Target: DUF6894 domain-containing protein from Pseudomonadota.

Target sequence: MPRYFFHTQIGEDVISDPTGIELRDPDAAWEAARETIRAALRHPQDQARLMTACLVVADADGEVVLEFPFSEAVALPADGTPTRH

Starting nanobody (VHH), numbered sequentially along the chain: QVQLVESGGGLVQPGGSLRLSCAASGSISSIYAVGWYRQAPGKQRELVAHIIGEDLTRYADSVKGRFTISRDNAKNTVYLQMNSLKPEDTAVYYCNEVSLQQLLGGLAGRPDGGSWGQGTQVTVSS

This is the structural model for those sequences.
Amino acid sequence: MPRYFFHTQIGEDVISDPTGIELRDPDAAWEAARETIRAALRHPQDQARLMTACLVVADADGEVVLEFPFSEAVALPADGTPTRH
Amino acid sequence: QVQLVESGGGLVQPGGSLRLSCAASGSISSIYAVGWYRQAPGKQRELVAHIIGEDLTRYADSVKGRFTISRDNAKNTVYLQMNSLKPEDTAVYYCNEVSLQQLLGGLAGRPDGGSWGQGTQVTVSS
């Protein structure tokens, strides 16, 4: 399985993911990014700061395979299911 | 808010198995990311596994392939199934919400201070 690394850009800082996670394909990486962002946004003390952040997903070669703004994870509806936000 | 209580520890021989339970006082689904941590004598507390939502899991390299974290919302519990136990796994095990730093940095970093339960002792000895 490919390994994907989930780095967070927040302001001038980058929180690096040194371990990564093995996922089937880029679609699974997209879903993992979404779930990670939703979990992070449940920390209420950080919500305003995190809404300007972006999750940058890279493969094992260091190539960026997707960029996921935290604000987009809140706005996106579930597949075929209405959003509750 | 929601209290988490650990149980299921014990004394086991190398190669043995244990299942730890993390029971919530409220709905466990209100804590989106739950982690199992351990602290051996003289060492800092470290995250060994976490689960985000229903099934997005990560494991420390030292336990990968041997430990399995799972969530059962109907039973209001998060489990840690520990197989092929080694003496190096001897520690007090705790469950808690995953800190933001550990959530975004994978398993890197140290857990924040905060509210911790009493934990459950796991001892792996001949």

All structures and binding effects here are computed predictions, so experiments might show something different.

## Step 1: L100V

L100V, in the binder's CDR3, leaves predicted affinity about unchanged. Leu100 rests against target Ala40, His43, Asp46 and Leu50. The shorter valine loses only Leu50, apparently at little cost. The starting design remains the incumbent.

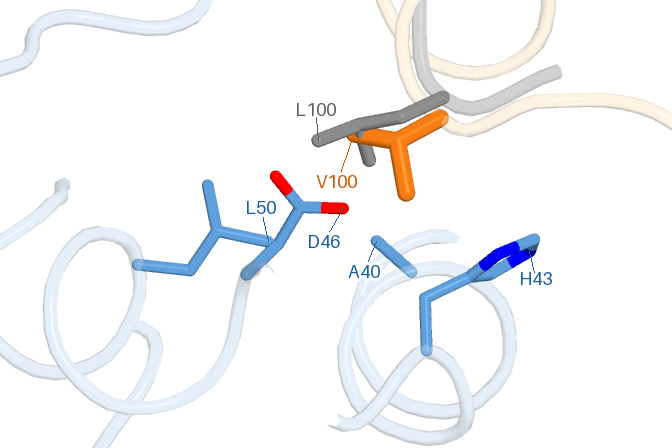
L100V, with the old side chain gray, the new one orange, and target Ala40, His43, Asp46 and Leu50 blue. Here and below, any dashes link polar atoms that lie close in one sampled model; the text follows the consensus of the predictions, so the two can differ.

## Step 2: Y32M+G105Y+L107W

Y32M+G105Y+L107W brings a large predicted loss. In the incumbent, CDR1 Tyr32 hydrogen-bonds to target Glu35 and lies against Arg38, Ala39 and Arg42, while CDR3 Gly105 and Leu107 only graze the target. Methionine lacks tyrosine's hydroxyl and the new rings may crowd the interface, but the variant cannot be placed reliably.

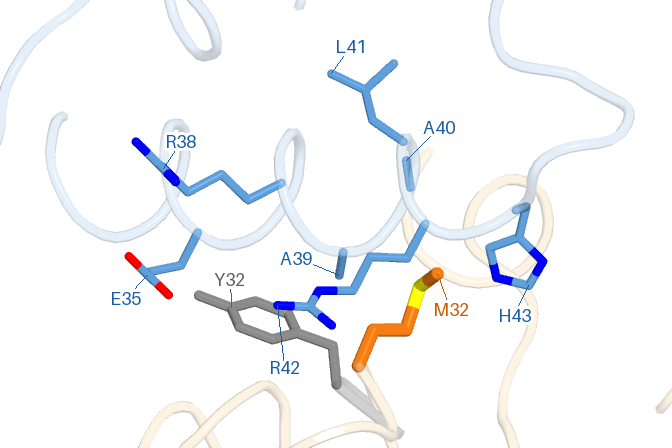
Y32M overlaid on the earlier pose, near target Glu35, Arg38, Ala39 and Arg42.

## Step 3: L103G

With L103G, the modelled interaction gets much weaker. CDR3 Leu103 covers Ala39 and Ala40 on a target helix, whereas the variant has no dependable pose. Glycine probably leaves this nonpolar patch bare and loosens the loop.

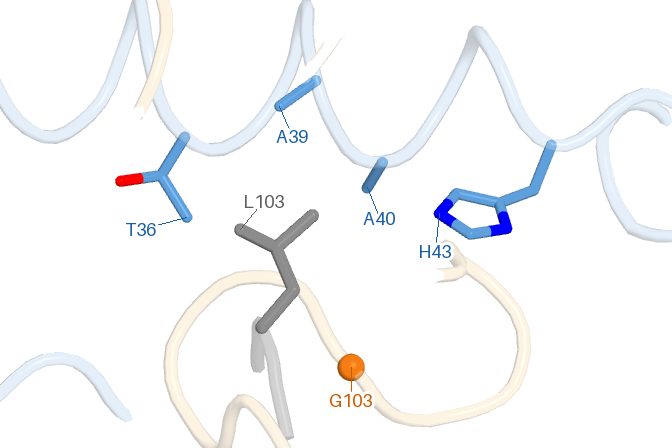
L103G overlaid on the earlier pose, near target Ala39 and Ala40.

## Step 4: L103I

L103I is expected to enhance affinity and becomes the incumbent. Isoleucine still covers target Ala39 and Ala40. Binder Arg58 and Leu107 gain packing against target Thr19, and binder Leu104 against target Ala40, while binder Tyr32 and Ile52 lose their packing against target Arg38 and Glu35, respectively. Branching nearer the backbone may seat CDR3 more snugly.

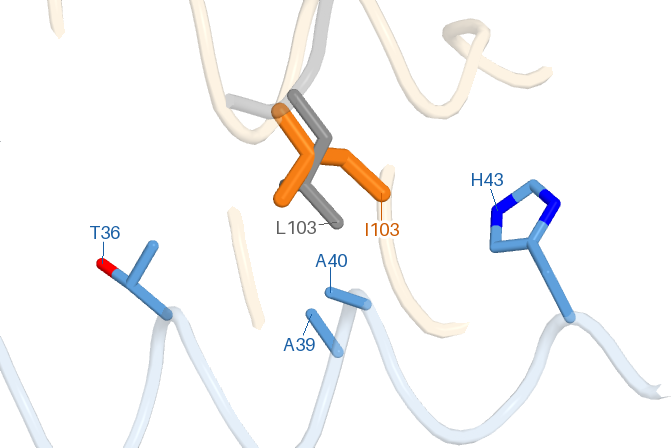
L103I beside target Thr36, Ala39, Ala40 and His43.

## Step 5: R58Y+I103L+L107R

R58Y+I103L+L107R scores far below the incumbent. CDR2 Arg58 forms a salt bridge with target Asp17, which tyrosine cannot reproduce. The variant also undoes step 4 and puts a charge where binder Leu107 meets target Thr19. Any of these could contribute, and no trustworthy pose emerges.

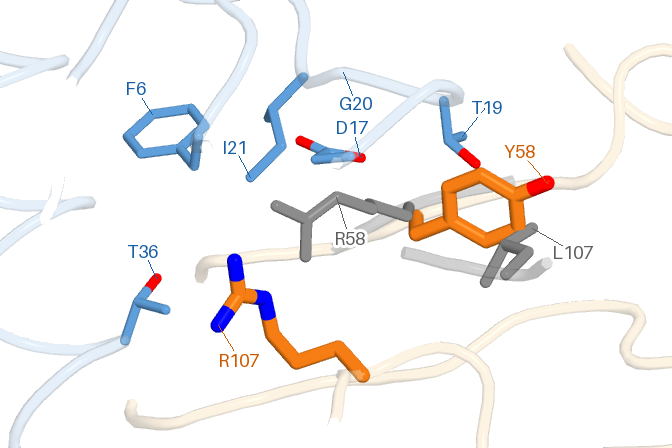
R58Y and L107R overlaid on the earlier pose, near target Asp17, Thr19 and Ile21.

## Step 6: Y32K

Y32K is predicted to destabilize the complex severely. The ring of binder Tyr32 lies against target Ala39 and Arg42. Lysine may fit poorly beside that positive arginine in this background, though its placement is too uncertain to tell.

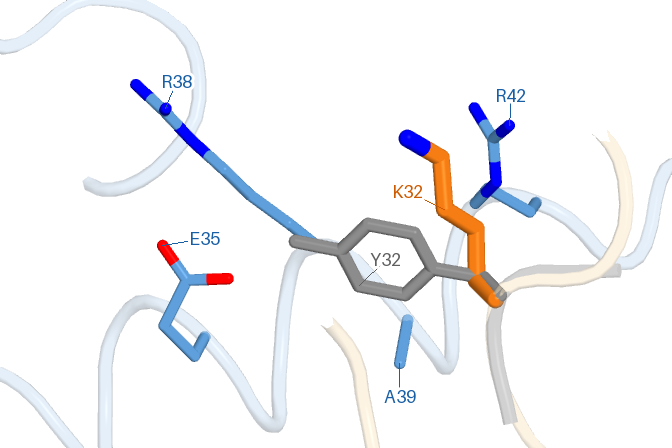
Y32K overlaid on the earlier pose, near target Glu35, Arg38, Ala39 and Arg42.

## Step 7: I52L+V98T+I103V

For I52L+V98T+I103V, the predicted loss is large. Binder Leu52 now meets target Ala39, Val103 adds target Thr36 to the alanine pair, and Thr98, like valine, only brushes target His43. Elsewhere CDR1 gains contacts, but binder Leu100 loses target Leu50 and binder Leu107 loses its backbone hydrogen bond to target Thr19. CDR3 may have shifted, though no single substitution can be blamed.

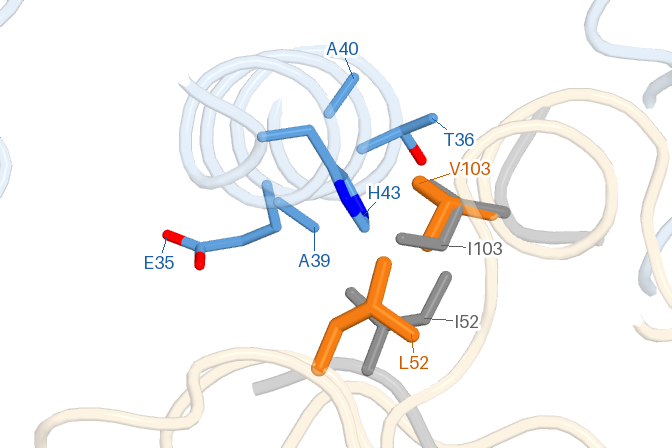
I103V and I52L beside target Glu35, Thr36, Ala39 and Ala40.

## Step 8: E54D+I103L+A108S

E54D+I103L+A108S is expected to reduce affinity. Binder position 54 has no lasting contact either way, Leu103 keeps the target's alanine pair, and Ser108 keeps target Pro18. Binder Arg58 slips off target Thr19, and binder Leu104 off target Thr8 and Ala40. This partly reverses step 4, making I103L a plausible but unproven cause.

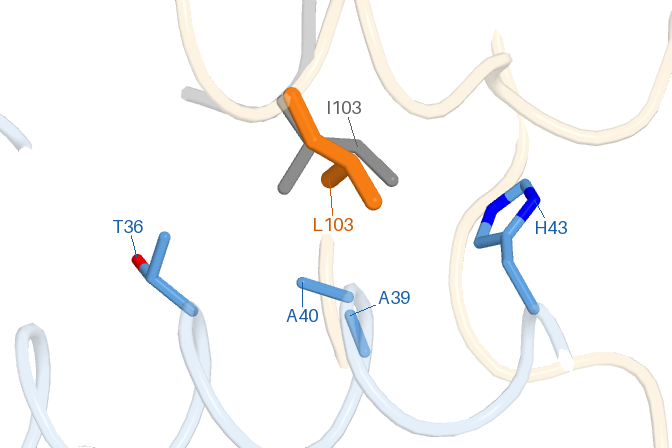
I103L beside target Thr36, Ala39, Ala40 and His43.

## Step 9: G105R

G105R makes the modelled interaction far weaker. Where glycine hardly touches, arginine leans on target Ile15 and Pro18 and hydrogen-bonds to the Ser16 backbone. However, binder Leu104 loses target Thr8 and Ala40, and binder Arg58 loses target Thr19. The added bulk seems to displace more valuable packing.

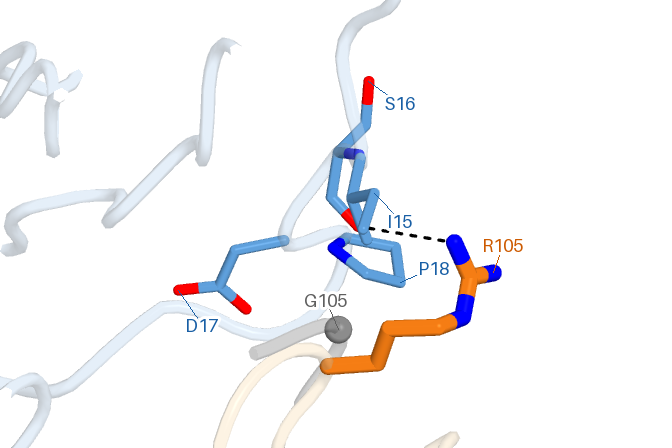
G105R beside target Ile15, Ser16, Asp17 and Pro18.

## Step 10: G106R

The G106R variant scores far below the incumbent. The new CDR3 arginine presses against target Asp17, which glycine only skims. Binder Arg58 loses target Ile21, and binder Leu107 loses both packing and its backbone hydrogen bond with target Thr19. A second arginine near Asp17 probably overcrowds the site.

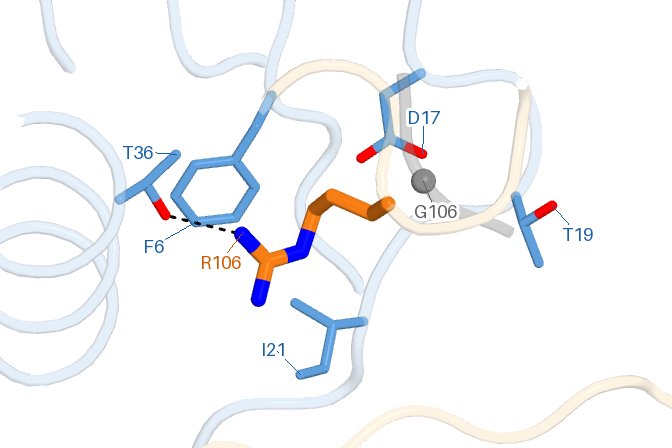
G106R beside target Asp17, Thr19 and Ile21.

## Step 11: Y32K+V98P+L100V

Y32K+V98P+L100V yields a predicted gain, and all three substitutions join Ile103 in the incumbent. Binder Lys32 keeps target Ala39 and Arg42, while Val100 keeps target His43, Asp46 and Leu50 but releases Ala40. Binder Ser30 gains a backbone hydrogen bond to target Arg42, and binder Leu104 reaches target Phe70. Binder Leu107 gives up its hydrogen bond to target Thr19, and binder Ala108 its contact with target Pro18.

Alone, Y32K is a large predicted loss and L100V about neutral, so context matters. Binder Pro98 scarcely meets target His43 and may instead shape the base of CDR3, but it is never tested separately.

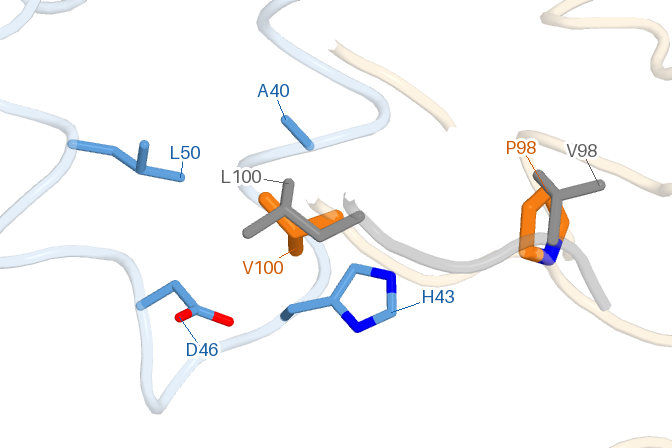
L100V and V98P beside target Ala40, His43, Asp46 and Leu50.

## Step 12: I52Y+R58D+G106K

I52Y+R58D+G106K is predicted to destabilize the complex greatly, and no credible pose results. Binder Arg58 pairs with target Asp17, so aspartate likely turns attraction into repulsion. Tyrosine may also be too bulky where binder Ile52 meets target Glu35, as may lysine at position 106.

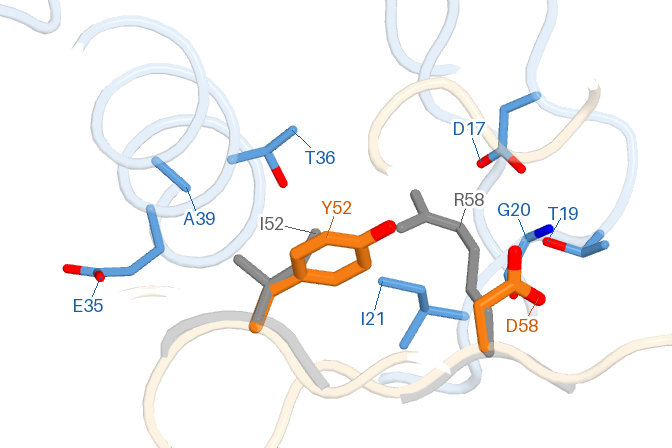
I52Y and R58D overlaid on the earlier pose, near target Asp17, Ile21 and Glu35.

## Step 13: D112S

D112S scores about level with the incumbent and is not kept. CDR3 Asp112 only grazes target His43 and serine makes no persistent contact, suggesting that this charge matters little.

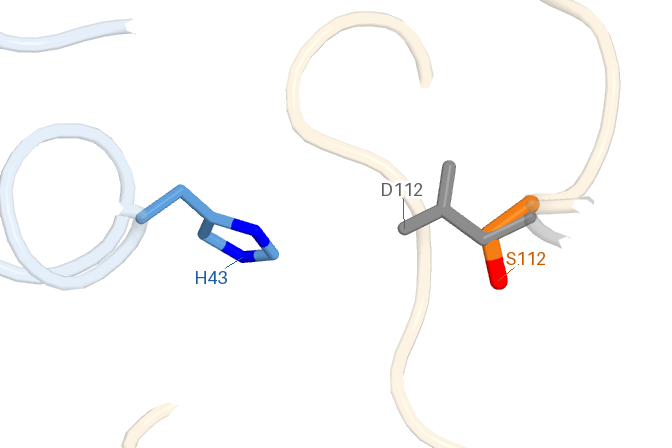
D112S near target His43.

## Step 14: I103L

On its own, I103L is expected to reduce affinity sharply. Leucine still covers target Ala39 and Ala40, and binder Ala108 even regains target Pro18, so the contacts do not explain the drop. The direction agrees with step 4, pointing to a preference for isoleucine's shape.

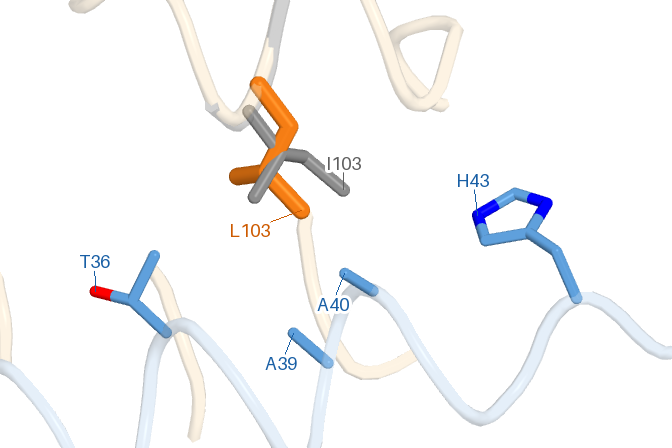
I103L next to target Thr36, Ala39, Ala40 and His43.

## Step 15: L107F

L107F produces a large predicted loss. In this background neither side chain holds a steady target contact, and binder Ala108 regains target Pro18. The contacts leave this result unexplained.

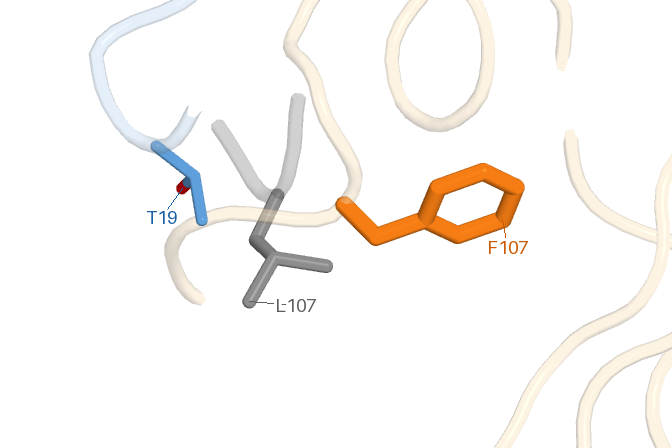
L107F near target Thr19.

## Step 16: S30L+K32I+I103L

Under S30L+K32I+I103L, the modelled interaction gets much weaker. Binder Leu30 retains the backbone hydrogen bond to target Arg42, Ile32 adds target Arg38, and Leu103 stays on the alanine pair, but binder Leu104 loses target Ala40. Given step 14, I103L could suffice, leaving the effect of the CDR1 substitutions unknown.

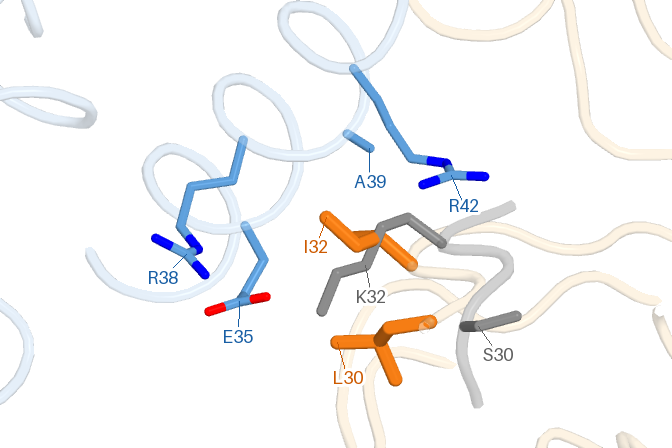
K32I and S30L beside target Glu35, Arg38, Ala39 and Arg42.

## Final design

The best design comes from step 11, carries Y32K+V98P+L100V+L103I, and scores far above the start, with a confidently predicted interface.

Final sequence: QVQLVESGGGLVQPGGSLRLSCAASGSISSIKAVGWYRQAPGKQRELVAHIIGEDLTRYADSVKGRFTISRDNAKNTVYLQMNSLKPEDTAVYYCNEPSVQQILGGLAGRPDGGSWGQGTQVTVSS

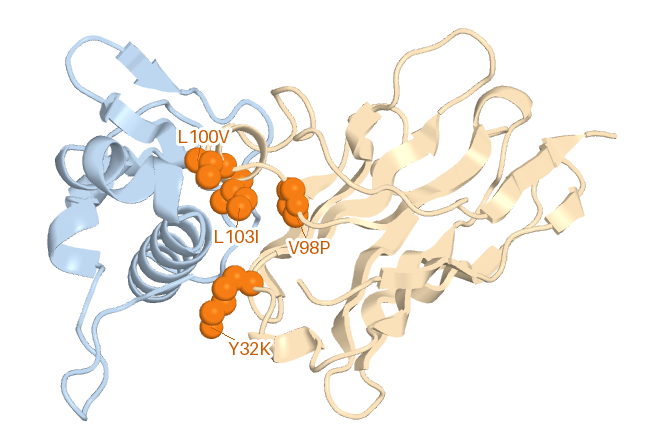
The whole final complex, with the target pale blue, the binder pale orange, and side chains that differ from the start as orange spheres.

## What the target wants

The predictions favor a nonpolar CDR3 core. Isoleucine at binder position 103 covers target Ala39 and Ala40 and is preferred to leucine or glycine. Binder Leu104, never varied, spans target Thr8, Ile15, Ala40 and Phe70, and valine or leucine at 100 meets target His43, Asp46 and Leu50.

In CDR2, the favored design keeps Arg58 paired with target Asp17, and aliphatic Ile52 and Leu56 against target Glu35 and Ala32, though none is tested alone. CDR1 holds target Arg42 through a backbone hydrogen bond from Ser30 and a long side chain at 32, where lysine is favored only alongside Pro98 and Val100.

The predictions argue against large side chains at binder Gly105 and Gly106, an aromatic ring at 107, and probably the removal of Arg58's charge. Added contacts tend to be disfavored when they disturb the existing packing of Arg58 or CDR3.